Substitutions in a minibinder against a Crp/Fnr family regulator

The target, a Crp/Fnr family transcriptional regulator from Bacillaceae: MNWKYYLKKSVWFGGLNESEQEELIDLGKDIQYRDKERLFLEGNPKRDLFVLGEGTVLISKLTETGNESVINVLSEGEIFPHAGLFDHTEYPGTATAKKDVRVLALPIDQIEAFILARPEVSIKIIQMMNQNMLMLQRKLNELLSMDVHARLQSAIDHLTRVQGNEIILTHQELGHLIGSTRETVSRQLKKWEVAGYLTIKKDRIIIHSSWEERA

The starting binder, 70 residues long: HSLSEEDLRRLRSHPFGVDKRLEDAVYELLRIVEEVLRRGGISDDDSAALHALRDSAIAQARERGFPIAQ

A model of the two together, with the target as the first chain:
Amino acid sequence: MNWKYYLKKSVWFGGLNESEQEELIDLGKDIQYRDKERLFLEGNPKRDLFVLGEGTVLISKLTETGNESVINVLSEGEIFPHAGLFDHTEYPGTATAKKDVRVLALPIDQIEAFILARPEVSIKIIQMMNQNMLMLQRKLNELLSMDVHARLQSAIDHLTRVQGNEIILTHQELGHLIGSTRETVSRQLKKWEVAGYLTIKKDRIIIHSSWEERA
Amino acid sequence: HSLSEEDLRRLRSHPFGVDKRLEDAVYELLRIVEEVLRRGGISDDDSAALHALRDSAIAQARERGFPIAQ
């Protein structure tokens, strides 16, 4: 696995030089998970930070009724949990592999020590975190100006950009992500299917190149 | 397995989890900046830049209504 490639894509470690990235990789463990396997559970003590290599990870929380609700979908190069360093609390959600997943597991205590022992690394990481914060601010402002249909379009655009033309989320999972119901998502997806922009399959949604020409 | 009305209300206030990601990013930035400033061993110019960054992140948190511990 080329972990330098994934670290360079990451929002925290992308500014590190190759030697610094090699040291970080040496602290970590390369771990594979099969479809539906749990990487960690909500409420467990945080011991590892993860860099997503190949695959897709779903972050979920339990509702009051005991149902699981997807709150985030992570793609290659992302670091999770998003609040992982200098915060010795519990995992805020459950991480589950969607298809086969490969991660670099970084022991939090050792990563914290690595950062604090190296002033230039500390500054680089802080600069990258600030850039990520500013990007998220802009993204949030954009999303808050949208209605439900526009939010679903934006979710499809995002997922296809980071994962390719096959969306392997259920309609209910898409509803959770955009703050809508499964029924609303299904109706909108059906409209786009009839229009020829996508195809709904049992276990995925195939986005066609015509999606870029939608009105 | 439909979401409850309460779950839907909660999800509508957090499109794609970006607001939670931003809140987490702000808190993470503040935590690491505080630890680096406390540890020391950085230049005066870098220390001044970190203080300015911390002030900017606090301002961002206040604008968004994220709780800030004093």
């Amino acid at each position: 696995m080329n972990w330098k490639y994934y670290l360079k894509k990451s929002v925290w470690f992308g500014g590190l030089n190759e030697s610094e990235q090699e040291e970080l990789i040496d602290l970590g463990k390369d771990i594979q998970y099969r479809d539906k396997e749990r990487l960690f559970l909500e409420g467990n003590p945080k011991r590892d930070l993860f860099v997503l290599g190949e695959g897709t990870v779903l972050i979920s929380k339990l509702t009051e009724t005991g149902n699981e609700s997807v709150i985030n979908v992570l793609s290659e190069g992302e670091i999770f949990p998003h609040a992982g360093l200098f915060d010795h609390t519990e995992y805020p959600g459950t991480a589950t592999a969607k298809k086969d997943v490969r991660v670099l597991a970084l022991p939090i205590d050792q990563i914290e020590a690595f950062i604090l022992a190296r002033p230039e690394v500390s500054i680089k990481i802080i600069q990258m975190m600030n850039q990520n914060m500013l990007m998220l601010q802009r993204k949030l402002n954009e999303l808050l100006s949208m209605d439900v249909h526009a939010r679903l379009q934006s979710a499809i655009d995002h997922l296809t950009r980071v994962q390719g033309n096959e969306i392997i989320l259920t309609h209910q999972e898409l509803g959770h992500l955009i703050g809508s119901t499964r029924e609303t998502v299904s109706r909108q997806l059906k409209k786009w299917e009839v229009a020829g922009y996508l195809t709904i399959k049992k276990d995925r949604i195939i986005i066609h190149s015509s999606w870029e020409e939608r009105a | 397995h439909s979401l409850s009305e309460e779950d839907l209300r909660r999800l509508r206030s957090h499109p794609f989890g970006v607001d939670k990601r931003l809140e987490d990013a702000v808190y993470e930035l503040l935590r690491i900046v505080e630890e680096v400033l406390r540890r020391g061993g950085i230049s005066d110019d870098d220390s001044a830049a970190l203080h300015a960054l911390r002030d900017s992140a606090i301002a961002q948190a206040r604008e968004r209504g994220f709780p800030i511990a004093q």

The site centred on a largely hydrophobic helical face of the target, including I126, M129, M133 and L136, beside the target loop from H82 to D87. The binder laid its second helix along this face, with its third helix alongside. All structures and effects described here came from computational prediction and may differ from real binding. Each candidate was compared with the parent, the best design up to that point.

The first candidate combined D7->L, R31->E and E35->D, and was predicted to bind far more weakly than the parent. Binder R31 had hydrogen-bonded to the backbone of target L85 and F86, whereas glutamate only leaned on F86. The shorter D35 traded target F86 for L116, and L7 just grazed target R151. No single substitution could be blamed.

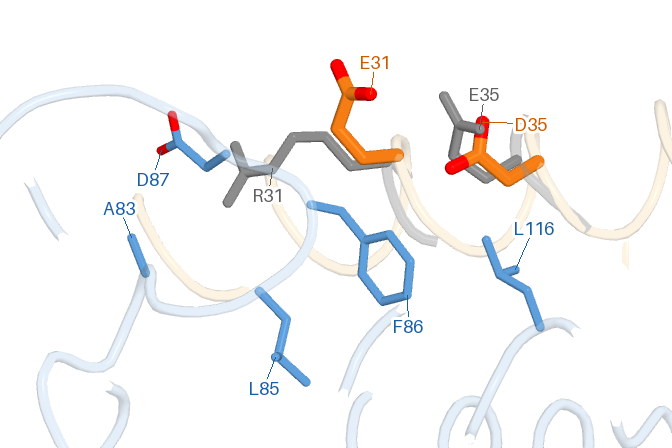
R31->E and E35->D near target L85, F86, D87 and L116, with old side chains gray, new ones orange and target residues blue. Only one of the repeated predictions is pictured each time, with dashes for its possible hydrogen bonds; the discussion ignores those that don't recur across predictions.

My guess from the modelling was that D19->H with E35->A strengthened binding. On the binder's second helix, histidine rested against target L140, which aspartate had only brushed, and alanine kept the contact with target F86. Removing acidic groups beside these hydrophobic residues may have helped. This candidate became the parent.

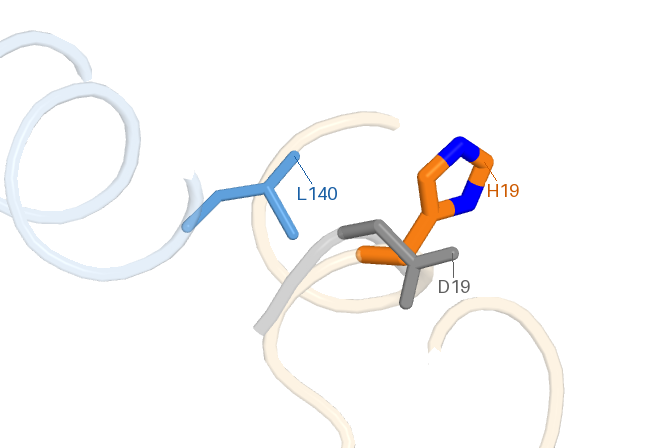
D19->H beside target L140.

With H14->S, G41->Y and I42->F swapped into its loops, the binder was expected to bind much like the parent. S14 reached target H158, Y41 hydrogen-bonded to the backbone of target L116, and F42 covered target P119 and I123. Binder R21, however, lost its salt bridge to target E78, perhaps offsetting the gains. The parent was kept.

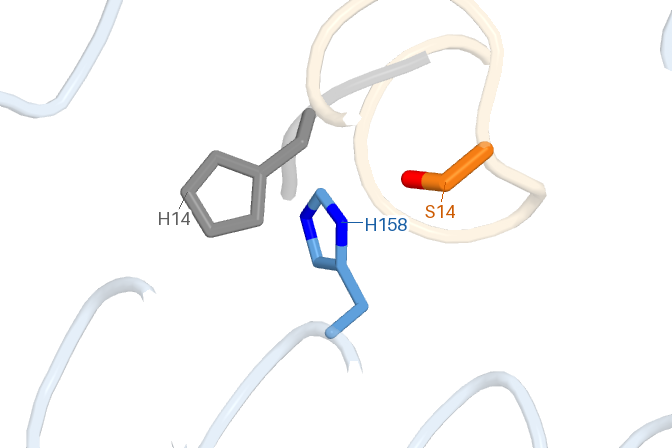
H14->S beside target H158, with the two binders overlaid.

Here P15->Y, R21->Y and Q60->N lowered predicted binding sharply. The candidate could not be placed reliably on the target, so its contacts were unknown. In the parent, P15 had touched target L143, R21 had paired with target E78, and Q60 had hydrogen-bonded to target Q137. Disturbing any of these could have mattered.

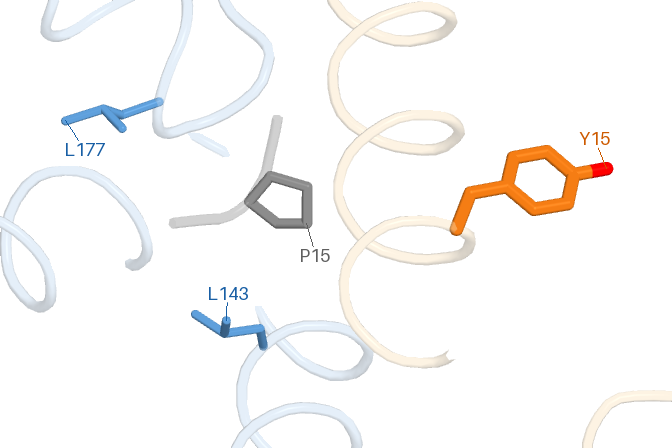
P15->Y near target L143 and L177, overlaid on the parent's pose.

The candidate carrying L22->V, L29->I and I32->F, all on the second helix, bound more weakly in the model. V22 no longer reached target M133, while I29 added target M129. F32 kept the isoleucine's partners and spread to target W12, L85 and I125, but binder E28 and R31 lost their hydrogen bonds to the L85 backbone. The ring may have crowded that loop.

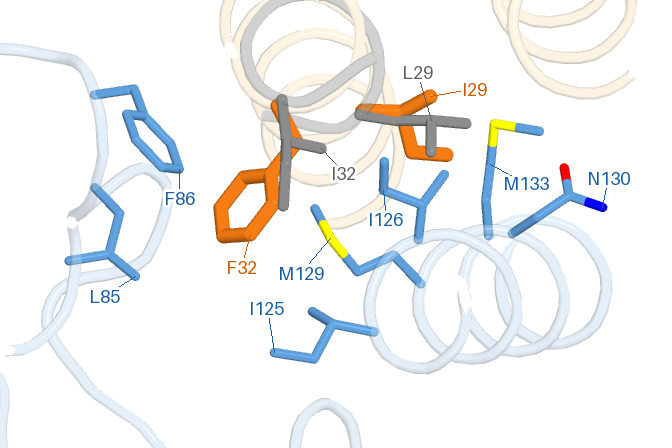
I32->F and L29->I among target L85, F86, I126, M129 and M133.

I expected F16->Y, E28->I and Q60->K together to leave binding about unchanged. Isoleucine gave up E28's hydrogen bonds to the backbone of target G84 and L85 but still lay against target W12, L85 and M129, so hydrophobic contact may have compensated. Y16 settled on target L177, and K60 preserved the bond to target Q137. The parent stayed.

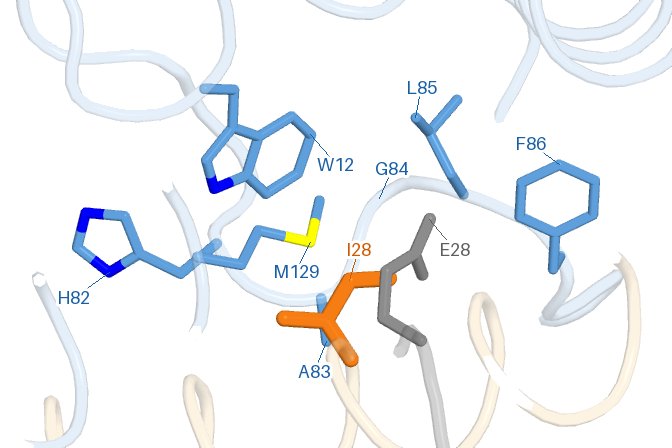
E28->I near target W12, G84, L85 and M129.

Given H14->F and R31->E, the binder ended up with roughly the parent's predicted affinity and did not replace it. Loop residue 14, previously without a steady partner, met target S154, A155 and H158. E31 lost the arginine's contacts with target L85 and D87. Glutamate there was therefore tolerable in this combination, although F14 might have masked a cost.

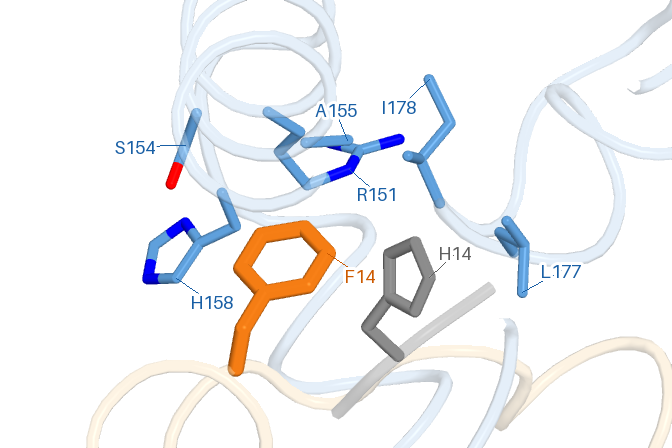
H14->F near target S154, A155 and H158, with the binders overlaid.

Here R31->L, D46->E and Q60->E greatly reduced computed binding. No dependable binding arrangement emerged. Leucine could not have repeated R31's hydrogen bond to target L85, and the third helix changed where D46 had met target I123 and Q60 had met target Q137. The cause remained unresolved.

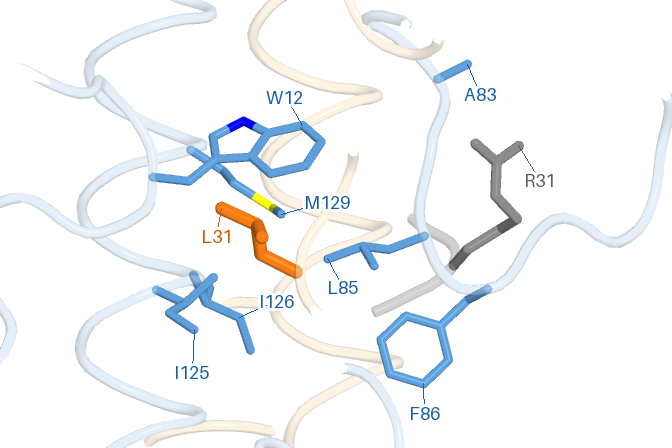
R31->L near target L85 and F86, overlaid on the parent's pose.

The L11->M, E28->F and L29->S candidate was predicted to be a much weaker binder than the parent. M11, on the first helix, found a patch around target V73 and H158. However, F28 lacked the glutamate's backbone hydrogen bonds, and little S29 lost the leucine's hold on target N130 and M133. Binder A25 also left M133, suggesting that the central helix sat less snugly.

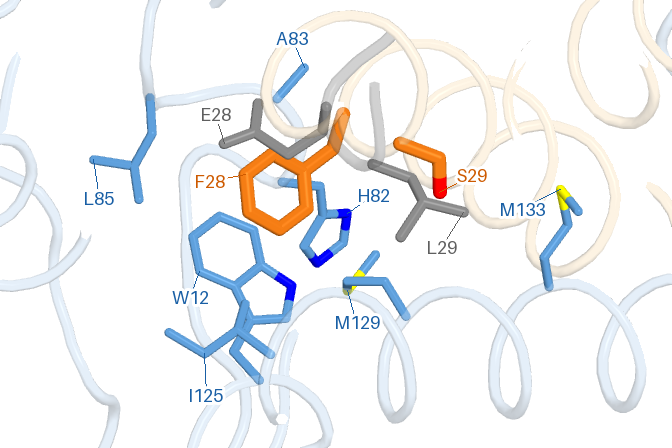
E28->F and L29->S near target W12, L85, M129 and M133.

My reading of the prediction was that F16->L with R39->A made little difference to binding. Leucine sat against target L177, which the loop's phenylalanine had only skimmed, while alanine nearly gave up R39's contact with target L116. Neither original side chain seemed essential, and the parent was retained.

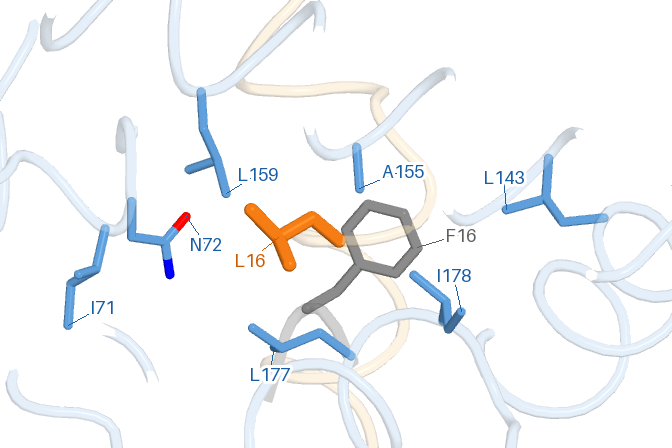
F16->L near target I71, L143 and L177.

Swapping in L3->V and A57->F left the binder far weaker in the model. Binder residue 3 had no lasting contact before or after. On the third helix, F57 pressed against target N130 and M133, where alanine had only brushed M133, and its neighbours L53 and Q60 lost packing against target N130 and Q137. The ring plausibly wedged that helix away.

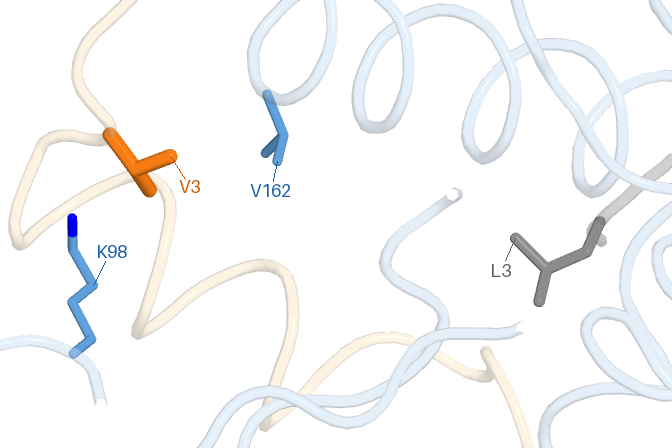
L3->V near target K98 and V162, with the binders overlaid.

Here L8->F and G17->A held predicted binding about steady, so the parent remained. F8 gave the first helix new contacts with target L58, V73 and K98, while residue 17 exchanged a glancing touch on target I71 for one on H158. Extra surface at this edge brought no evident benefit.

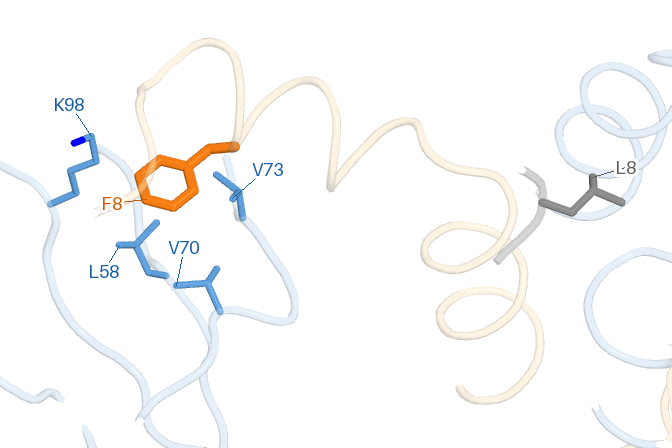
L8->F near target L58, V73 and K98, with the binders overlaid.

Against the parent, the candidate with R21->F and R31->E had lower predicted affinity. F21 lay against target N72, H82 and L136 but could not form the arginine's salt bridge with target E78. E31 again retained only target F86. Because R31->E had been tolerated alongside H14->F, suspicion fell on position 21, though this did not isolate it.

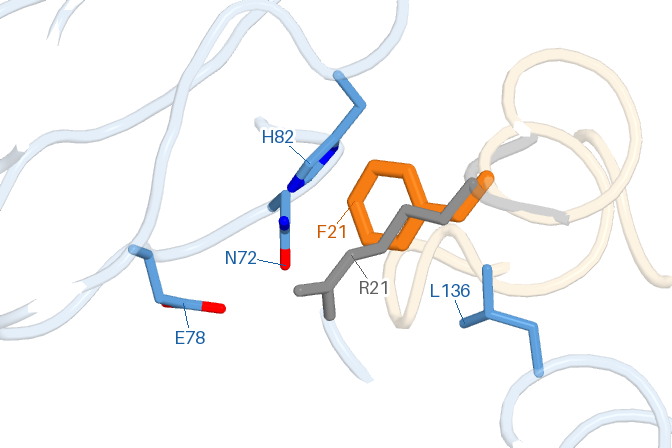
R21->F among target N72, E78, H82 and L136.

I expected G17->K, I42->F and Q60->T to leave binding roughly where it was. K17 gained a hydrogen bond to the backbone of target I71, and F42 made fuller contact with target P119. Threonine kept the glutamine's bond to target Q137 and added M133, while binder L29 slipped off M133. None was carried forward.

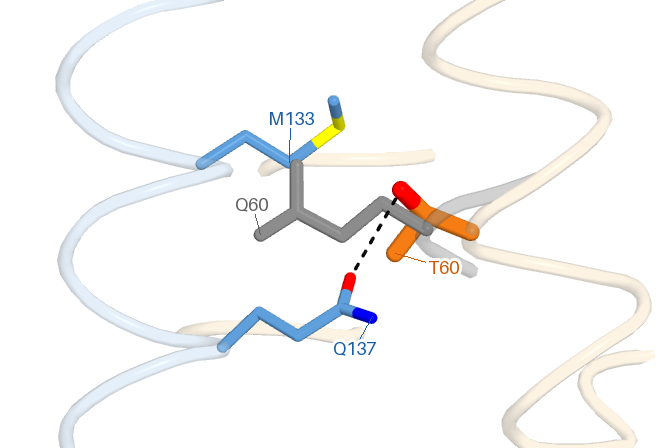
Q60->T beside target M133 and Q137, with the binders overlaid.

With R10->L, F16->H and V33->T, the binder came out much like the parent in modelled affinity and was set aside. Binder residue 10 remained clear of the target, H16 lost the phenylalanine's faint contacts, and the more polar T33 loosened its touch on target I126. These positions appeared to contribute little.

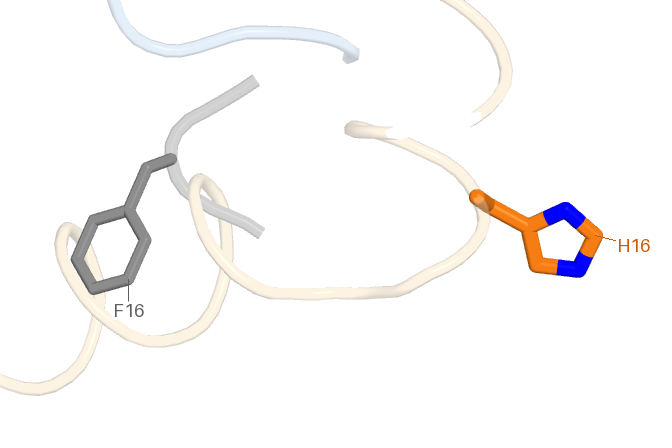
F16->H with the binders overlaid and no target residue near enough to draw.

Here H14->F, I32->M and Q60->V raised predicted binding, and the candidate became the parent. F14 now lay against target K139 and E142. Methionine kept the isoleucine's partners, target F86, I115, I126 and M129, and its flexibility may have suited the pocket. Valine exchanged the hydrogen bond to target Q137 for nonpolar contact with M133 and Q137. Binder R21 also gained bonds to target N72 and the V73 backbone. No one substitution could take the credit.

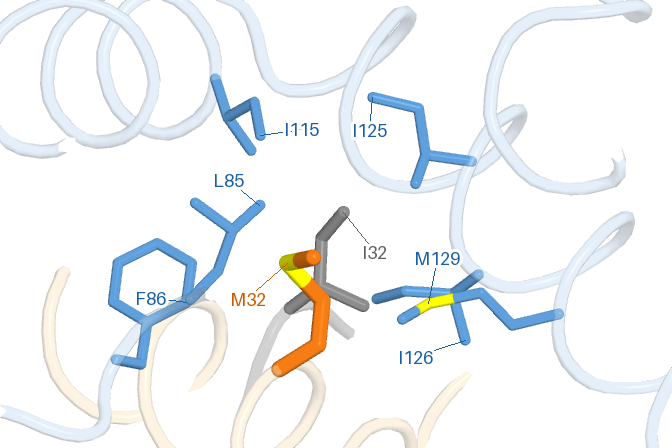
I32->M among target F86, I115, I126 and M129.

The L53->A and S56->Q candidate was computed to bind about as well as this parent, which stayed. On the third helix, alanine nearly lost the leucine's contacts with target I126 and N130. Glutamine kept the serine's hydrogen bond to N130 and extended to target M133 and L134, possibly balancing the loss.

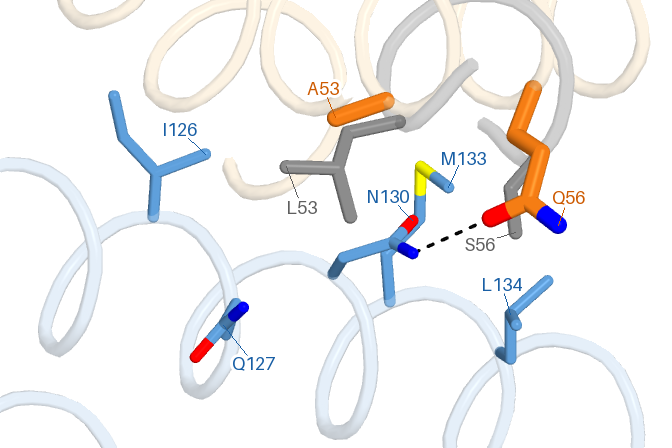
S56->Q and L53->A near target I126, N130, M133 and L134.

My guess from the model was that F14->Y with L29->E left binding essentially unchanged, although the binder shifted on the target. Y14 lost the contacts with target K139 and E142. E29 gave up target M129 and M133 but stayed against I126 and hydrogen-bonded to N130, which may explain how a charged residue was tolerated there. The parent was kept.

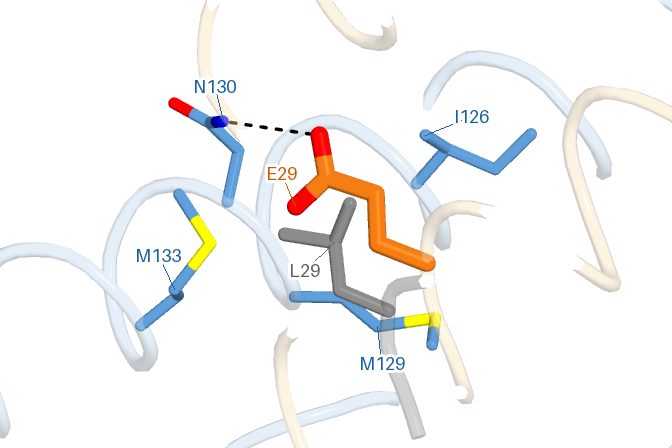
L29->E near target I126, M129, N130 and M133.

The best design overall carried H14->F, D19->H, I32->M, E35->A and Q60->V. It was predicted to bind more tightly than the starting binder, with a confidently modelled interface.

Its sequence: HSLSEEDLRRLRSFPFGVHKRLEDAVYELLRMVEAVLRRGGISDDDSAALHALRDSAIAVARERGFPIAQ

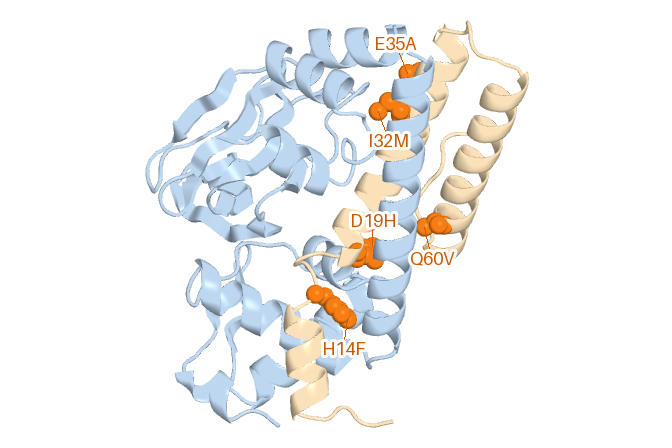
The final complex, with the target pale blue, the binder pale orange and the substituted side chains as orange spheres.

The predictions favored a second helix that covered the target's hydrophobic face with aliphatic side chains: binder L22 on target M133 and L136, L29 across I126 to M133, and M32 between F86, I115, I126 and M129. Polar partners lined its edge, with binder R21 pairing with target E78, and E28 and R31 bonding to the backbone around target L85, although the latter two were replaceable in some combinations. The favored design also had histidine at binder position 19 against target L140, alanine at 35 against F86, and valine at 60 against M133 and Q137.

Candidates with aromatic rings at binder positions 21, 28, 32 or 57, or serine at 29, all fared worse in the predictions, though always alongside other substitutions. Added contacts from the first helix and loops seldom came with a predicted gain. Overall, the models favored a close, uncrowded fit along the central helix, with arginine kept at 21 and a small residue at 57.